User: Here is a nanobody against a bacterial restriction endonuclease. How does it sit?

Target: MYQLTSRKFEELVARLFSDHGFDVELTRASRDGGYDILAKLNNPATSFMALVECKKYSPENREGVEIVRGLYGVTEMKGANQGLVVTSSFFTRGAVEETARIGSKLGLKDYDALTMWLQAYVQDGTNNT

Starting design: QVQLVESGGGSVQAGGSLRLSCAASGYPLSVYDVGWFRQAPGKEREGVAALLNIVGGTYYADSVKGRFTVSLDNAKNTVYLQMNSLKPEDTALYYCAAGRRADPFLDPSAANLYWGQGTQVTVSA

Advisor: Numbered sequentially, the binder's CDR2 residues Ile54 and Val55 rest in a hydrophobic patch around target Phe17 and Phe22. CDR1 meets the target helix carrying Trp117, while CDR3 stretches from target Asp124 past His20 to Leu41. All structures and outcomes here are computed, with no affinity measured.

User: Binder Asn53 touches target Trp117, and its backbone hydrogen-bonds to Lys109. How does N53F fare against the starting design?

Advisor: It is predicted to fare worse. Phe53 keeps both contacts; elsewhere, binder Asp33 gains target His20 and binder Asp103 loses Gly21. The ring may nudge neighboring loops without adding a partner. The start remains the incumbent, our best design so far.

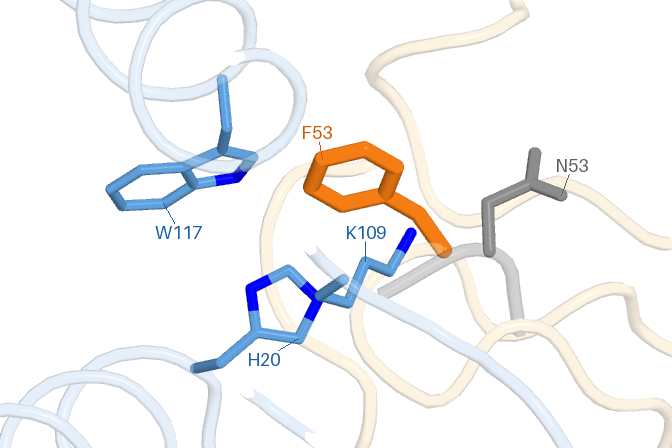
N53F near target His20, Lys109 and Trp117, with the old side chain gray, the new one orange and target residues blue. Here and below, any dashes link polar atoms that lie close in one sampled model; some don't hold up in repeat predictions, and the text doesn't count them.

User: Binder Arg100 forms a salt bridge with target Asp124. What is the net effect of R100N?

Advisor: A large predicted loss in binding, with no reliable pose. Short, neutral asparagine cannot replace that charge pair, which probably anchors CDR3.

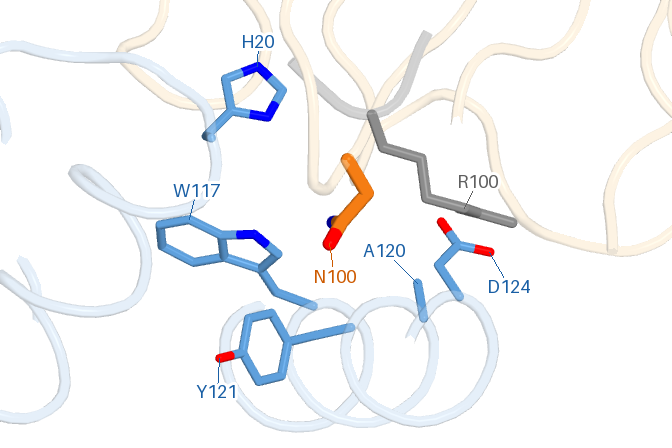
R100N near target Trp117 and Asp124.

User: Binder Arg101 lies against target His20, and binder Asp103 against Gly21. What does R101N+D103R do?

Advisor: It greatly weakens predicted binding, and the model finds no convincing placement. This design alone cannot tell us which change is responsible.

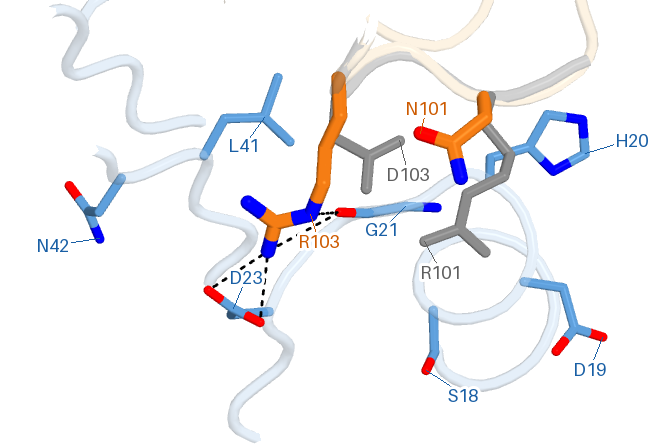
R101N+D103R near target Asp19, His20 and Gly21.

User: Binder Tyr32 grazes target Trp117, and Arg100 pairs with target Asp124. Does Y32M+R100T give the target a stronger partner?

Advisor: No, a far weaker one is predicted, without a trustworthy pose. Losing Arg100's charge again could account for it, so Met32's effect is unknown.

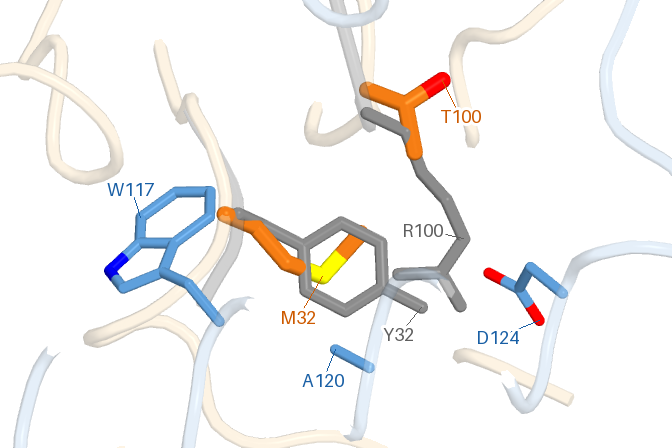
Y32M+R100T laid onto the earlier pose, near target Trp117 and Asp124.

User: Binder Val31 contacts target Met116 and Ala120, while binder Thr58 brushes Phe48. How does V31I+T58F fare?

Advisor: It fares better in the predictions and becomes the incumbent. Ile31 keeps the same helix contacts, and Phe58 settles against target Ser104. Larger nonpolar side chains may cover more surface, but neither change can take sole credit.

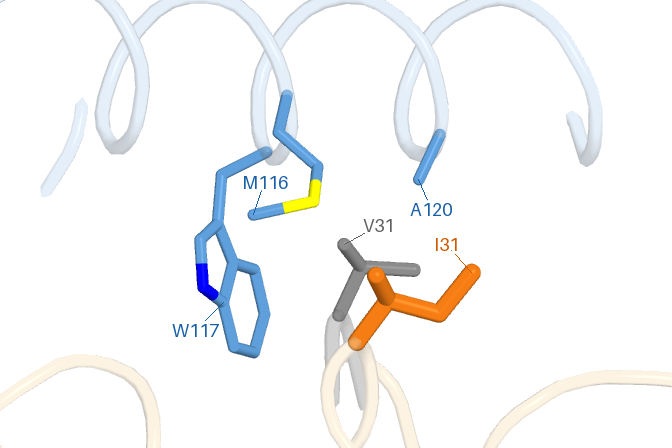
V31I near target Met116, Trp117 and Ala120.

User: Binder Asn112 only skims target Thr129. What is the net effect of N112Y?

Advisor: A large expected loss, leaving no dependable pose. So faint a contact does not explain it; tyrosine might disturb CDR3's own shape.

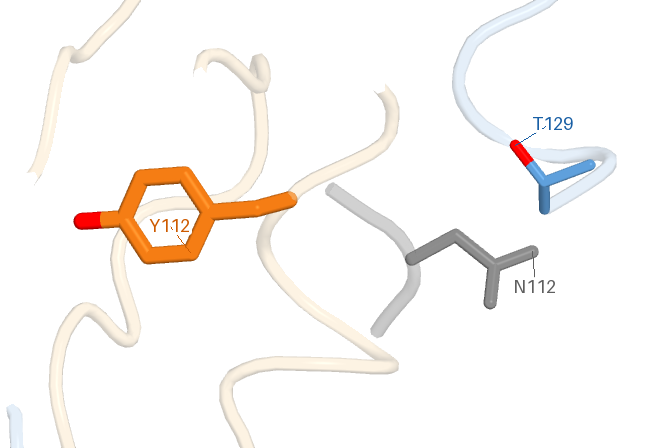
N112Y laid onto the earlier pose, near target Thr129.

User: In the incumbent, binder Arg101 touches target His20 and hydrogen-bonds to Asp19's backbone. What does R101L do?

Advisor: It sharply weakens modelled binding, and the placement becomes uncertain. Leucine's side chain cannot donate that hydrogen bond, a plausible cause.

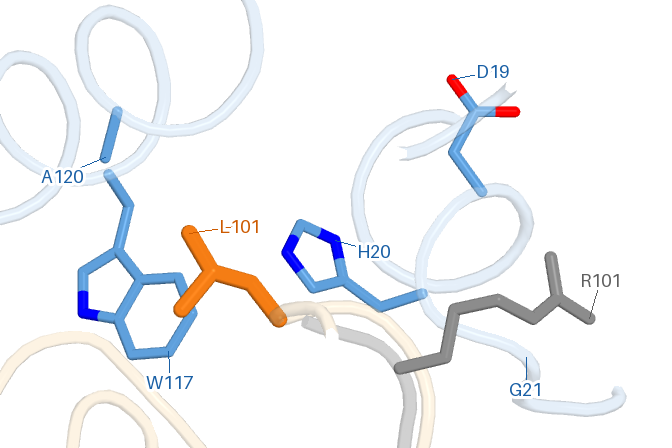
R101L laid onto the earlier pose, near target Asp19 and His20.

User: Binder Asp103 rests on target Gly21. Does D103G make a stronger partner?

Advisor: No, a much weaker one by prediction. Gly103 merely brushes target Leu41. Binder Asp33 gains a hydrogen bond to target His20, but binder Gly56 loses its bond to Gln82, and binder Leu106 loses Asn43 and Ser47. Such scattered losses suggest that Asp103 helps hold CDR3, and thus the whole binder, in position.

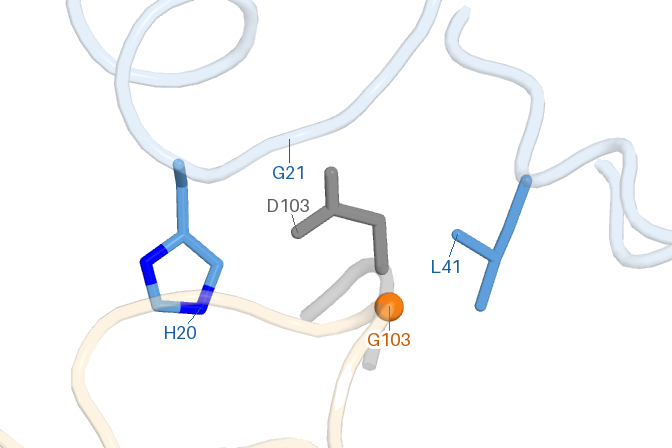
D103G near target His20, Gly21 and Leu41.

User: Binder Gly57 lightly touches target Gln82 and Ser104. How does G57D fare?

Advisor: Far worse in the model, with no credible pose. There may be no room for aspartate, or the loop may need glycine's backbone freedom.

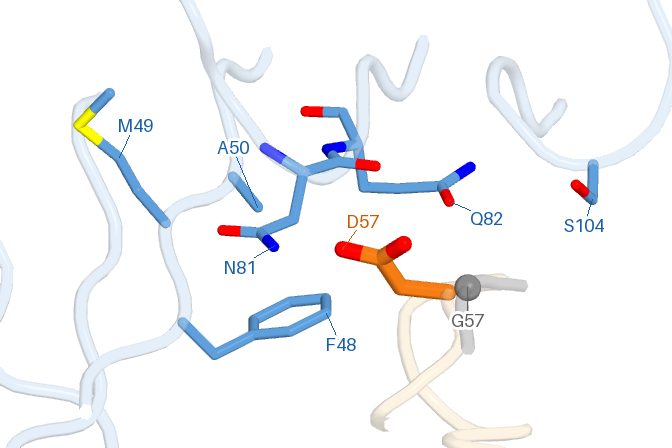
G57D laid onto the earlier pose, near target Gln82 and Ser104.

User: Back to binder Arg101, on target Asp19 and His20. What is the net effect of R101N alone?

Advisor: A large predicted loss, again without a settled pose, and enough to explain the earlier R101N+D103R result. Since both a polar and a nonpolar replacement fall short, arginine's reach or charge probably matters.

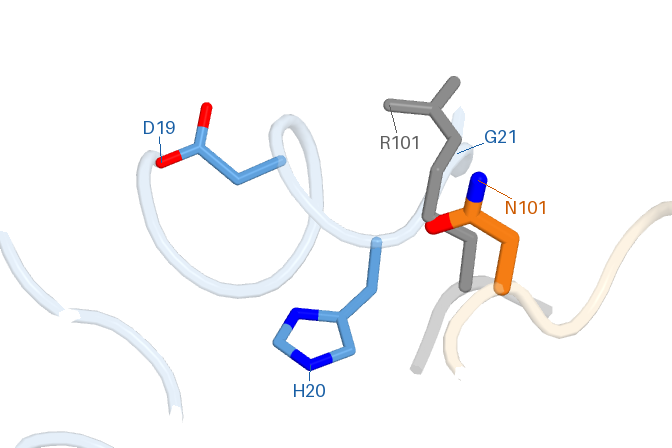
R101N near target Asp19, His20 and Gly21.

User: Binder Gly56 makes a backbone hydrogen bond to target Gln82. What does G56D do?

Advisor: It strengthens predicted binding and joins the incumbent. Asp56 keeps that bond, contacts target Gly107, hydrogen-bonds to Leu108's backbone and forms a salt bridge with Lys109. Binder Val55 also reaches target Leu84. A short acid appears well matched to this strand, which offers both a backbone partner and a positive charge.

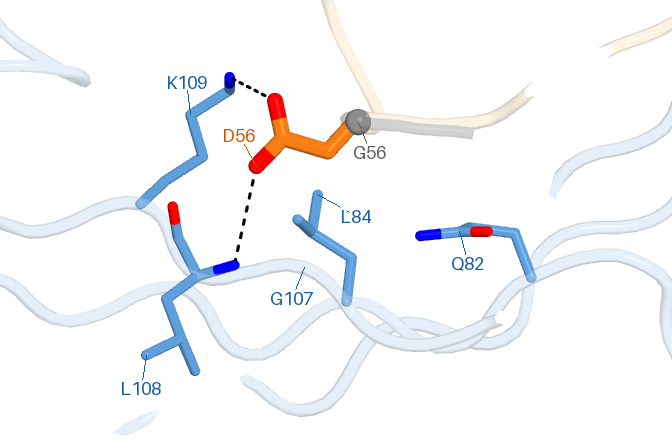
G56D near target Gln82, Gly107, Leu108 and Lys109.

User: Binder Ile54 nestles among target Leu16, Phe17, His20, Phe22 and Trp117. Does I54V give a stronger partner?

Advisor: No, a weaker one is expected. Val54 no longer reaches target Leu16, and binder Val55 loses packing against Gln82. One carbon fewer probably leaves the pocket underfilled.

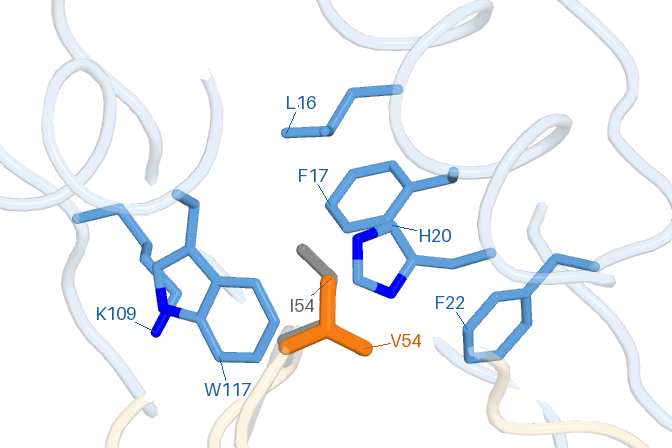
I54V near target Leu16, Phe17, His20, Phe22 and Trp117.

User: Binder Ile31 sits on target Met116 and Ala120, and binder Asp103 on Gly21. How does I31L+D103E fare?

Advisor: It is predicted to fare worse. Leu31 trades target Ala120 for Trp117, while Glu103 only grazes His20, Gly21 and Leu41. Either shift could contribute.

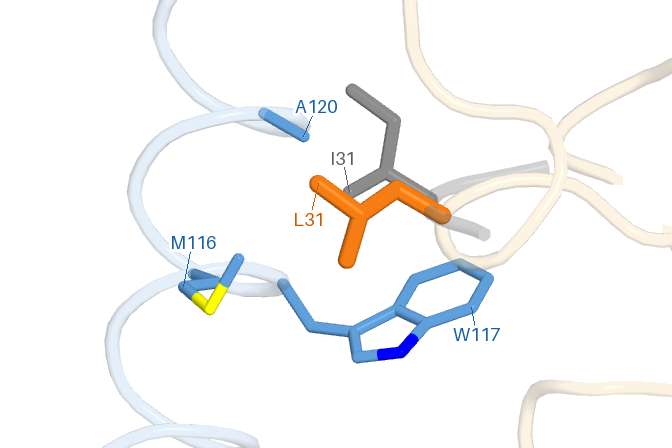
I31L near target Met116, Trp117 and Ala120.

User: What is the net effect of D103E alone, changing just that residue beside target Gly21?

Advisor: A net loss in computed binding. Glu103 again makes only glancing contacts, although binder Arg100 gains target Trp117. The charge is unchanged, so aspartate's particular length seems to count. The previous loss therefore need not implicate Leu31.

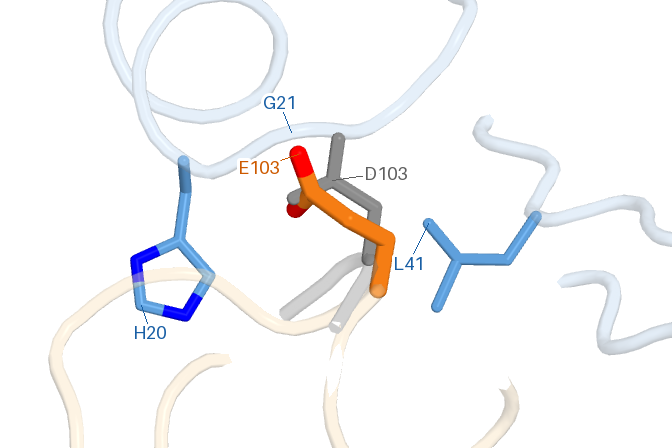
D103E near target His20, Gly21 and Leu41.

User: Binder Leu106 covers target Leu41, Thr46 and Ser47, with a backbone hydrogen bond to Asn43. What does L106D do?

Advisor: It greatly weakens predicted binding. Asp106 just touches target Asn43, losing the bond and the other packing. A carboxylate likely prefers water to this partly hydrophobic surface.

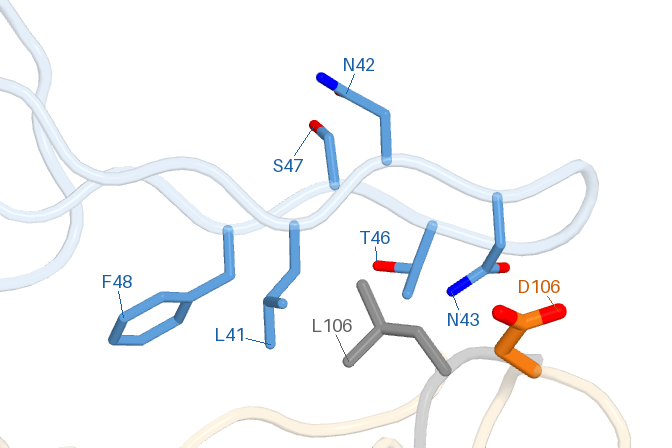
L106D near target Leu41, Asn43, Thr46 and Ser47.

User: Binder Asp33 has only faint contact with target His20 and Trp117. Does D33M give a stronger partner?

Advisor: Yes, a stronger one is predicted, and it becomes the incumbent. Met33 packs against both rings, and binder Arg100 gains Trp117 and a hydrogen bond to His20. Binder Asn53 loses Trp117, and binder Val55 loses its packing and backbone bond with Gln82. A flexible, nonpolar side chain probably suits these rings better than a short acid.

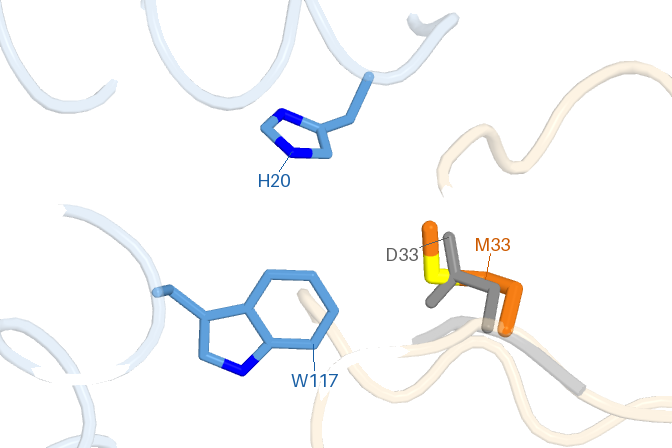
D33M near target His20 and Trp117.

User: Which design is best overall?

Advisor: The one carrying V31I+D33M+G56D+T58F, which is predicted to bind far better than the start, with a confidently modelled interface.

Final design: QVQLVESGGGSVQAGGSLRLSCAASGYPLSIYMVGWFRQAPGKEREGVAALLNIVDGFYYADSVKGRFTVSLDNAKNTVYLQMNSLKPEDTALYYCAAGRRADPFLDPSAANLYWGQGTQVTVSA

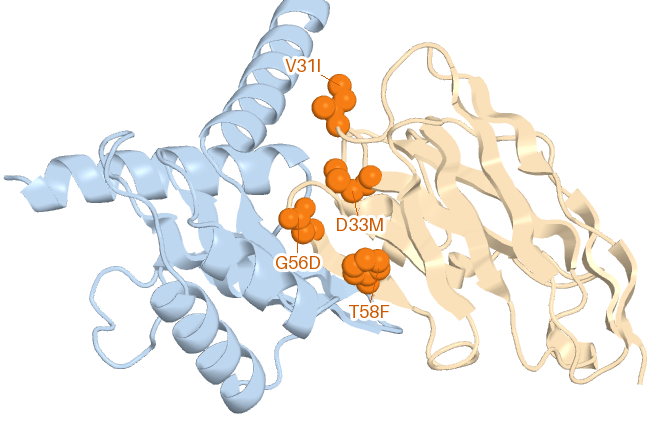
The final complex, with the target pale blue, the binder pale orange and side chains that differ from the start as orange spheres.

User: What does this target want from a binder?

Advisor: The predictions favor a well-filled hydrophobic center: binder Ile54 and Val55 against target Phe17 and Phe22, Met33 against His20 and Trp117, and Leu106 over Leu41 and Thr46. Around it they favor well-placed charges: binder Arg100 paired with target Asp124, Arg101 reaching Asp19's backbone, and Asp56 paired with Lys109. Binder Ala102 adds a backbone hydrogen bond to target His20, and Asp103 seems to fit best beside Gly21. The binder's Ile31 and Phe58 are supported only as a pair.

The predictions disfavor replacing either arginine with a shorter neutral residue, shrinking Ile54, swapping Asp103 for glycine or glutamate, putting aspartate at binder positions 57 or 106, and adding aromatic bulk at 53 or 112.